Designing a minibinder against a Bacillota methyltransferase

A tryptophan flanked by two histidines sits in a loop of our target, the methylphosphotriester-DNA--protein-cysteine S-methyltransferase from Bacillota. A 63-residue minibinder is modelled against a site that spans this loop, the target's N-terminal stretch and several helices. Every structure and binding verdict here is computed, and none has been checked by experiment.

Target: MEFSHELVLPNEDLPFRMFLFEGKDGNYVREKHWHRSIEMFVVLEGKLDFYINEEDIHLDEKSFVIVNSNELHSISAPFPNKTIVLQMPLQTFERYYTDEQFICFTHSERVQDEQLVELVEKMYVTYQKKKTGYELKVQSYFYMLVYLMVTKYRKVDVSAEIVRDHKNRNRLSTITNYIKDNYQKDLSLEGLAQVFGYSPTYLSRMFRKYAEINYKEYIQGIRLEYAYRELISSDTMVEEIAEHSGFADGRAFAKAFRKKYGVRPSDFRKMRKQESEDEKL

Starting binder: DDDYEEHDYEVTVEVYPRGSGSIFPIDRLRFRVSGKDLAKFYLKIHRKLSKNYEIWLSVERLD

This is the structural model for those sequences.
Amino acid sequence: MEFSHELVLPNEDLPFRMFLFEGKDGNYVREKHWHRSIEMFVVLEGKLDFYINEEDIHLDEKSFVIVNSNELHSISAPFPNKTIVLQMPLQTFERYYTDEQFICFTHSERVQDEQLVELVEKMYVTYQKKKTGYELKVQSYFYMLVYLMVTKYRKVDVSAEIVRDHKNRNRLSTITNYIKDNYQKDLSLEGLAQVFGYSPTYLSRMFRKYAEINYKEYIQGIRLEYAYRELISSDTMVEEIAEHSGFADGRAFAKAFRKKYGVRPSDFRKMRKQESEDEKL
Amino acid sequence: DDDYEEHDYEVTVEVYPRGSGSIFPIDRLRFRVSGKDLAKFYLKIHRKLSKNYEIWLSVERLD
Repeated sequence: MEFSHELVLPNEDLPFRMFLFEGKDGNYVREKHWHRSIEMFVVLEGKLDFYINEEDIHLDEKSFVIVNSNELHSISAPFPNKTIVLQMPLQTFERYYTDEQFICFTHSERVQDEQLVELVEKMYVTYQKKKTGYELKVQSYFYMLVYLMVTKYRKVDVSAEIVRDHKNRNRLSTITNYIKDNYQKDLSLEGLAQVFGYSPTYLSRMFRKYAEINYKEYIQGIRLEYAYRELISSDTMVEEIAEHSGFADGRAFAKAFRKKYGVRPSDFRKMRKQESEDEKL
Repeated sequence: DDDYEEHDYEVTVEVYPRGSGSIFPIDRLRFRVSGKDLAKFYLKIHRKLSKNYEIWLSVERLD
């Protein structure tokens, strides 16, 4: 089983994620999305195109882009490229927030920044070599990079619309965390809206606008995921798992499970037990 | 109604950072898997990824 590009594990040796993206075949598209982390892309070879908040940004070799926290963006790589990707927790910049949990950087340079690009290249090479003390050396470069970001690229005068969208996306993330922690409860639109002090109409609109999903489908998916985890990790009866996961009965659970996963819960448990027995051999 | 073992499926594996609250995955992988291998495939994916990631799985029948 192979992945189409490097899947970088969350690492315990760095306070951020760093990996090389290689679009050696081209024709890569990453659809519109947003996330809390701040990203930086540094093109080593080839070209990479971004659409960020309705702005087109075209990267050539030794250029970079910063994607801000909760900033809607898509990526296109019609041709081969090699690009270093950094994903930095928003908390990294908390001393320099211009509003609650908000900081905004200019997306790219108008003039090449050799210092910034060289720092990121050094970070990547040092990490790849993994010699004694590499974590410390990479982090020292990282702190210098953060310094450059806050002194050269930080914006202090940002439109109210951008700040509002950022705050609304944070609110949606808070709501999705609540759903994950409370999936077993009655999570009707009215009930959920009441917990957060919103109207049901407003809450439904938030899910549609910022997540492009139906909230009922989202809740169902969460319930199925936790049921799946319980099915994997326990011998609890399927009927009981259905109840724990907030399904009305085992039949409703099995139908939804089969639609999502293609197999019945009982068939999956049978295969798990067989694999466990094979491992003992 | 249909026996899943008689069909081929496209399995979509969406990968999320742990504890992120993110609605969008950091990666989306697609595999062609025979129906008879679905359960074994899911166990392999979980064994490989679930320690470090939150995983969202779904399928679509190809035939």

Each round mutates the template, meaning the best design so far. Mutations always refer to the binder.

1. Do L29Q and W56S raise predicted binding? They do. On the binder's second strand, L29 rests against target F3, while Q29 finds no lasting partner. On the third strand, W56 lies across target G221, I222 and K260, whereas the small serine hydrogen-bonds to E225. A polar group may suit this charged neighborhood, though either mutation could be responsible. Both enter the template.

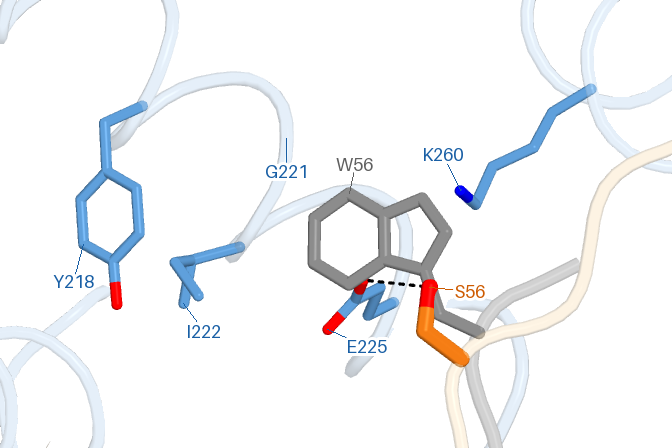
W56S beside target G221, I222, E225 and K260, with the old side chain gray, the new one orange and the target blue. In every panel, a dashed line is a polar contact in that particular model; the text follows the consensus of the predictions, so the two can differ.

2. Does the Y4L, S20D variant show enhanced predicted affinity over the template? No, comparable. Both are loop positions. Leucine keeps the tyrosine's contact with target V263 but loses G262 and D267. S20 only grazes target S173 and N177, while D20 leans on R36 and bonds to it through its backbone. Gains and losses may cancel, and the template stays.

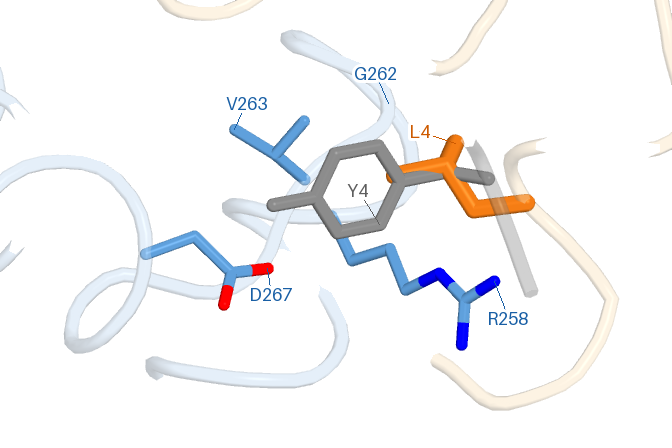
Y4L near target G262, V263 and D267.

3. In which direction do S20D, D27I and N52Y push predicted binding? Upward. On the second strand, D27 hardly reaches target R30, but isoleucine nestles among V8, P10, F19 and E22. That largely nonpolar patch plausibly prefers a hydrocarbon to a carboxylate. In the loops, Y52 turns the asparagine's glancing contact with target E12 into a firmer one, and D20 stays peripheral. Credit cannot be divided, and all three carry forward.

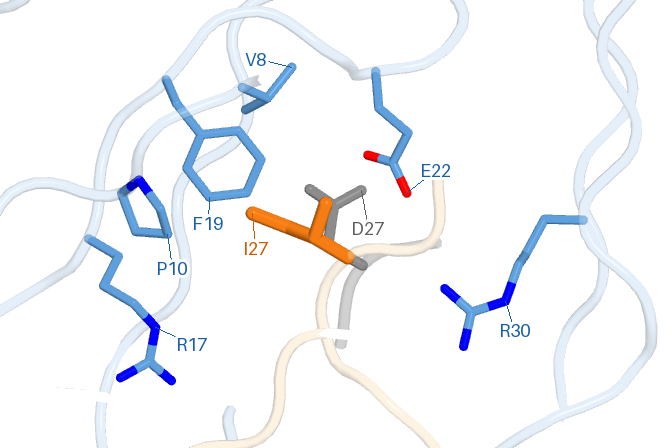
D27I among target V8, P10, F19 and E22.

4. Does K40R strengthen the binder's predicted hold on the target? No, it stays about the same. The lysine, on the binder's helix, already touches target E275, and arginine makes that a salt bridge. Meanwhile, binder D2 loses its backbone hydrogen bond to target R258. The bridge brings no net benefit, so we keep the lysine.

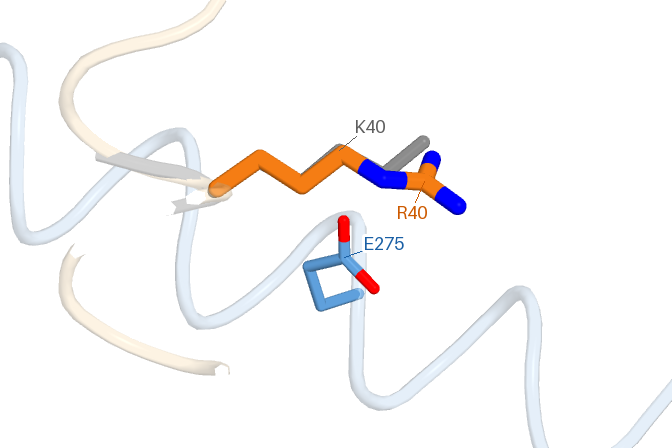
K40R next to target E275.

5. Could you say whether, after D2E, Q29E and Y42S, the binder is predicted to attach better? No, less well. In the current template, Q29 hydrogen-bonds to the backbone of target E6 and V8. Glutamate, lacking the amide donor, bonds to H5 instead. On the helix, Y42 bonds to the backbone of target Y261 and lies against Y261 and F268, but serine retains only F268. E2 also lets go of target R258. Any of these losses could matter, and the variant is dropped.

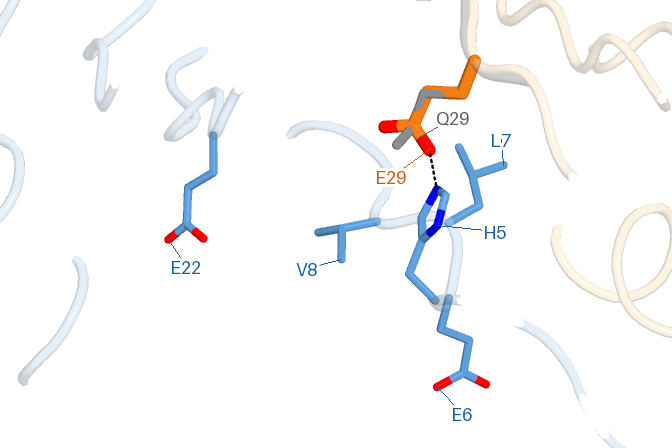
Q29E alongside target H5, E6, L7 and V8.

6. Do P17E and I26M raise predicted binding? They don't; it is flat. Glutamate turns a faint loop contact with target R17 into a salt bridge. On the second strand, methionine keeps the isoleucine's contacts with target R17 and Q87, including a backbone hydrogen bond to Q87, and adds H35. However, binder I27 slips off target P10 and E22, perhaps offsetting the gains. Neither mutation is kept.

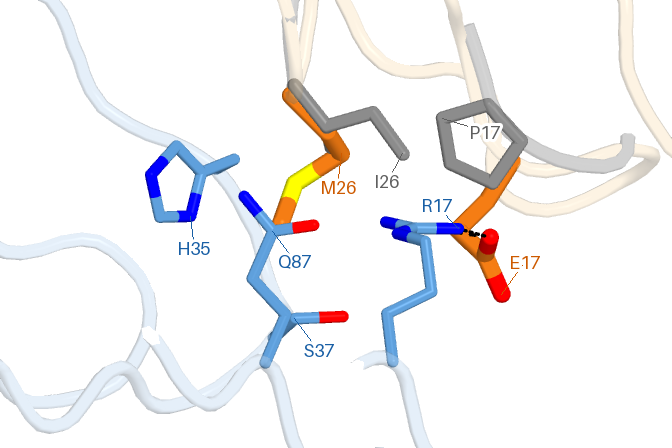
I26M and P17E with target R17, H35 and Q87.

7. Is predicted affinity enhanced in the I26A, K40R, K44R variant? No, it is comparable. Alanine gives up the side-chain contacts with target R17 and Q87 but preserves the backbone bond to Q87. R40 again bridges to target E275, and both arginines reach M1, which the lysines do not. Bulk at position 26 seems dispensable, unless the arginines compensate. The template is unchanged.

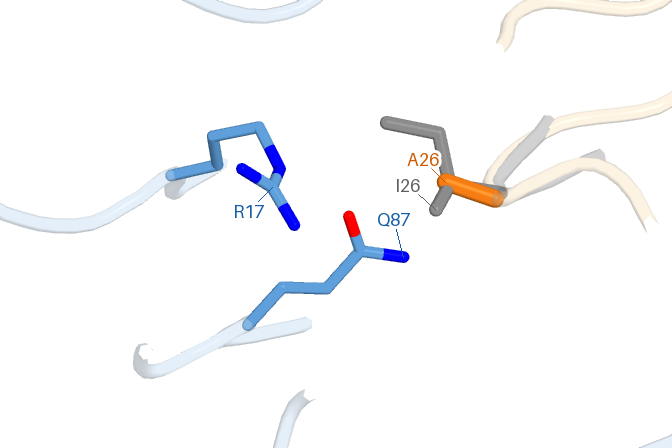
I26A facing target R17 and Q87.

8. Which way does F31H push predicted binding? Nowhere; it stays put. The phenylalanine, on the second strand, covers target H5, E6 and L7, whereas histidine touches only L7. A smaller, more polar ring is apparently tolerated here, but F31 remains.

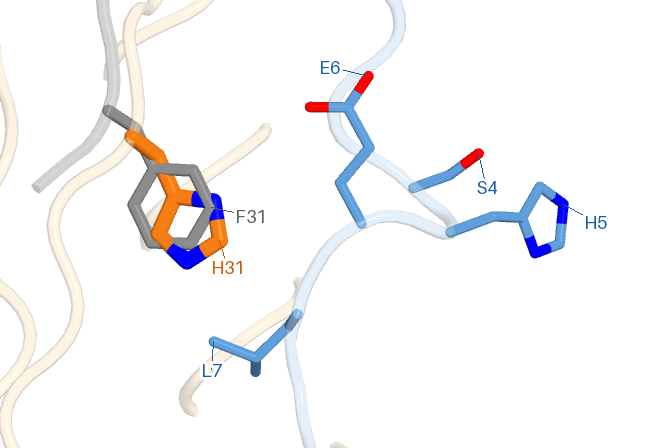
F31H by target H5, E6 and L7.

9. Do Y4W and Q29G strengthen predicted binding? No, it gets weaker. Tryptophan keeps the tyrosine's contacts with target V263 and D267 and adds M271. Glycine forfeits everything Q29 does at target E6, L7, V8 and E22, and nearby binder I27 loses P10 and E22. Glycine may loosen the strand, although the tryptophan could share the blame. Both are discarded.

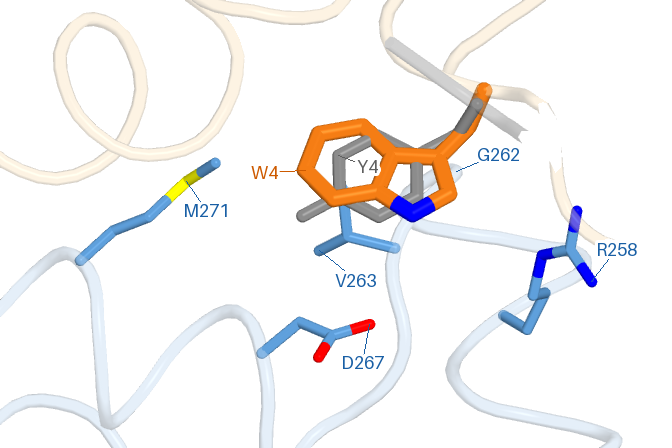
Y4W near target V263, D267 and M271.

10. After A39R, is the binder expected to attach better than before? No, it attaches less well. The alanine, on the helix, faces target F268 and M271. Arginine keeps those contacts and forms a salt bridge with E275, but also comes close to the positive R272. Repulsion, or the cost of placing a charge against a greasy patch, probably outweighs the bridge. The template keeps A39.

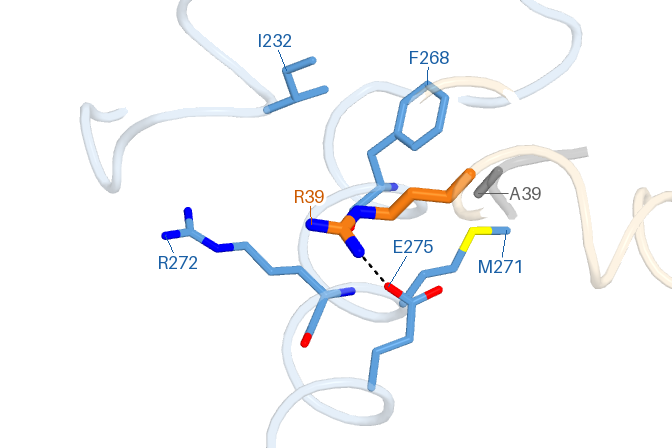
A39R among target F268, M271, R272 and E275.

11. Do P25F, I26T and L57G raise predicted binding? They don't; they lower it sharply. In the template, the backbones of loop residue P25 and of I26 bond to target R30 and Q87, respectively. L57, on the third strand, sits against target Y228 and Y261 and makes a backbone bond to K260. The variant has no reliable placement, so its contacts cannot explain the fall. Losing the rigid proline or the leucine's hydrophobic support is a plausible cause. It is set aside.

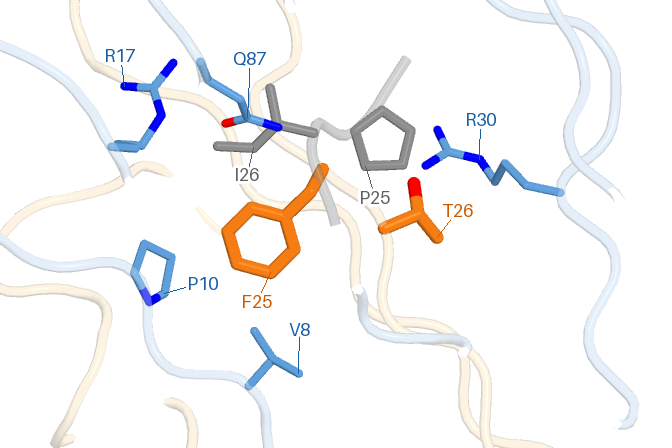
I26T and P25F laid onto the earlier design's pose, near target R17, R30 and Q87.

12. Does the I26P, F31H variant show enhanced predicted affinity? No, greatly diminished. The binder shifts on the target, P26 loses hold of target R17 and Q87, and H31 ends up against M1 instead of H5, E6 and L7. Since F31H alone is neutral, suspicion falls on proline, which lacks a backbone NH and fits poorly in strands. Neither mutation survives.

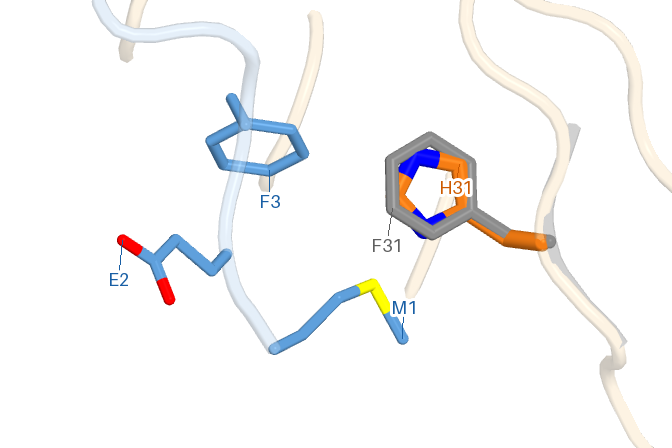
F31H near target M1, E2 and F3, with the old binder laid onto the new pose.

13. In which direction do Q29L and K40R move predicted binding? Neither; it holds level. Leucine loses the glutamine's hydrogen bonds to target E6 and V8 and only brushes V8, while R40 bridges to E275 again. As K40R alone is neutral, those hydrogen bonds look dispensable. Their loss is therefore unlikely to explain rounds 5 and 9 by itself. The template stands.

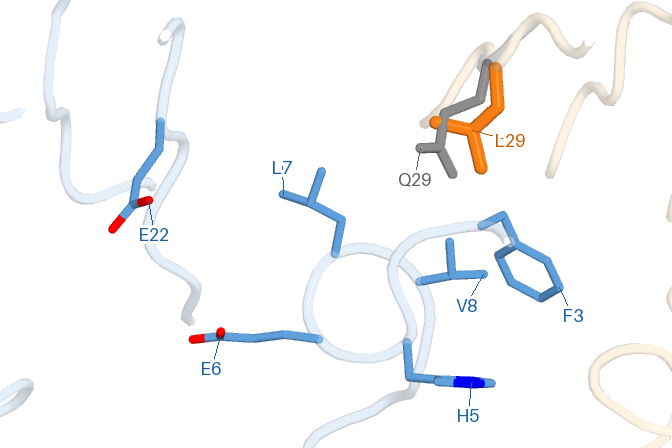
Q29L beside target E6, L7, V8 and E22.

14. Does A39I strengthen predicted binding? Yes, it does. Isoleucine retains the alanine's contacts with target F268 and M271 and extends to V263 and D267, though neighboring binder L38 loses V263. Considering the arginine result, this patch seems to reward added bulk when it is nonpolar. This lone mutation joins the template.

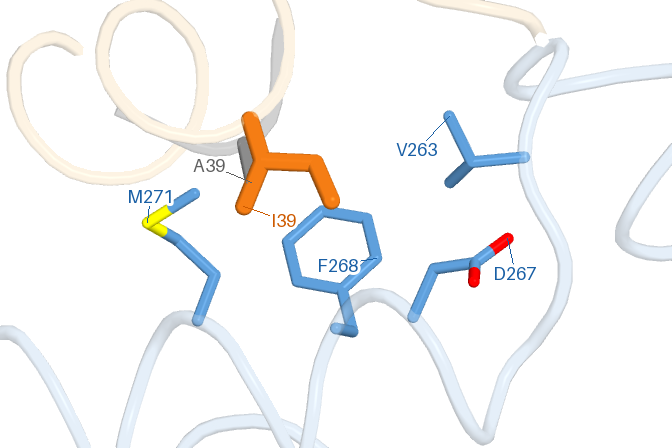
A39I against target V263, D267, F268 and M271.

15. Could you say whether I26T is predicted to make the binder attach better? No, about as before. Threonine trades the isoleucine's packing against target R17 and Q87 for contact with H35. It keeps the backbone bond to Q87 and adds a side-chain hydrogen bond there. This tolerance suggests that P25F or L57G drives the collapse in round 11. I26 stays.

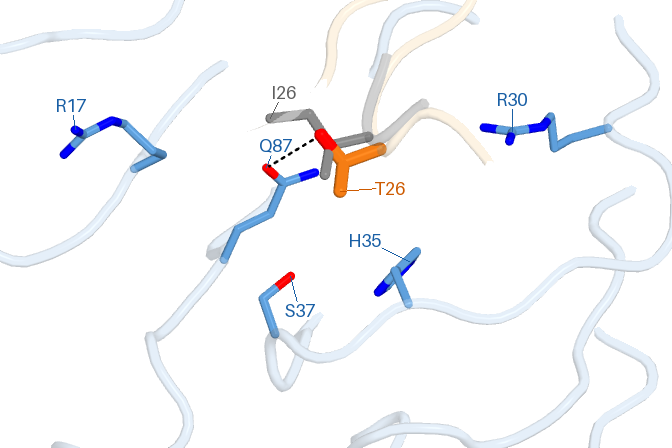
I26T with target R17, H35 and Q87.

The best design overall comes from round 14. It carries S20D, D27I, L29Q, A39I, N52Y and W56S, and is predicted to bind far better than the start, with a confidently modelled interface.

Final binder: DDDYEEHDYEVTVEVYPRGDGSIFPIIRQRFRVSGKDLIKFYLKIHRKLSKYYEISLSVERLD

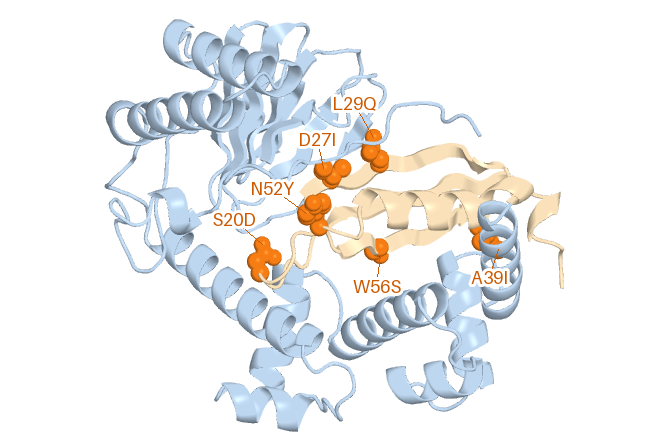
The final complex, with the target pale blue, the binder pale orange and side chains that differ from the start as orange spheres.

So what does this target want? The predictions favor nonpolar side chains on two patches: isoleucine at binder position 39 against target V263, F268 and M271, and, with less direct evidence, isoleucine at 27 against V8, P10 and F19. They are also consistent with a small polar residue at 56 near target E225 and a tyrosine at 52 beside E12, though neither is tested alone.

Binder I23 and F24 meet the target's loop tryptophan, W34, in the final model and are never varied. Binder P25, Y42 and L57 look worth preserving, since each is replaced only in a variant that fares worse. Position 26 accepts several side chains, apparently provided its backbone still bonds to target Q87, and position 29 takes glutamine or leucine.

The predictions argue against arginine at 39 and proline at 26, and more tentatively against glycine or glutamate at 29. Added salt bridges from binder positions 17 and 40 bring no evident gain in predicted binding.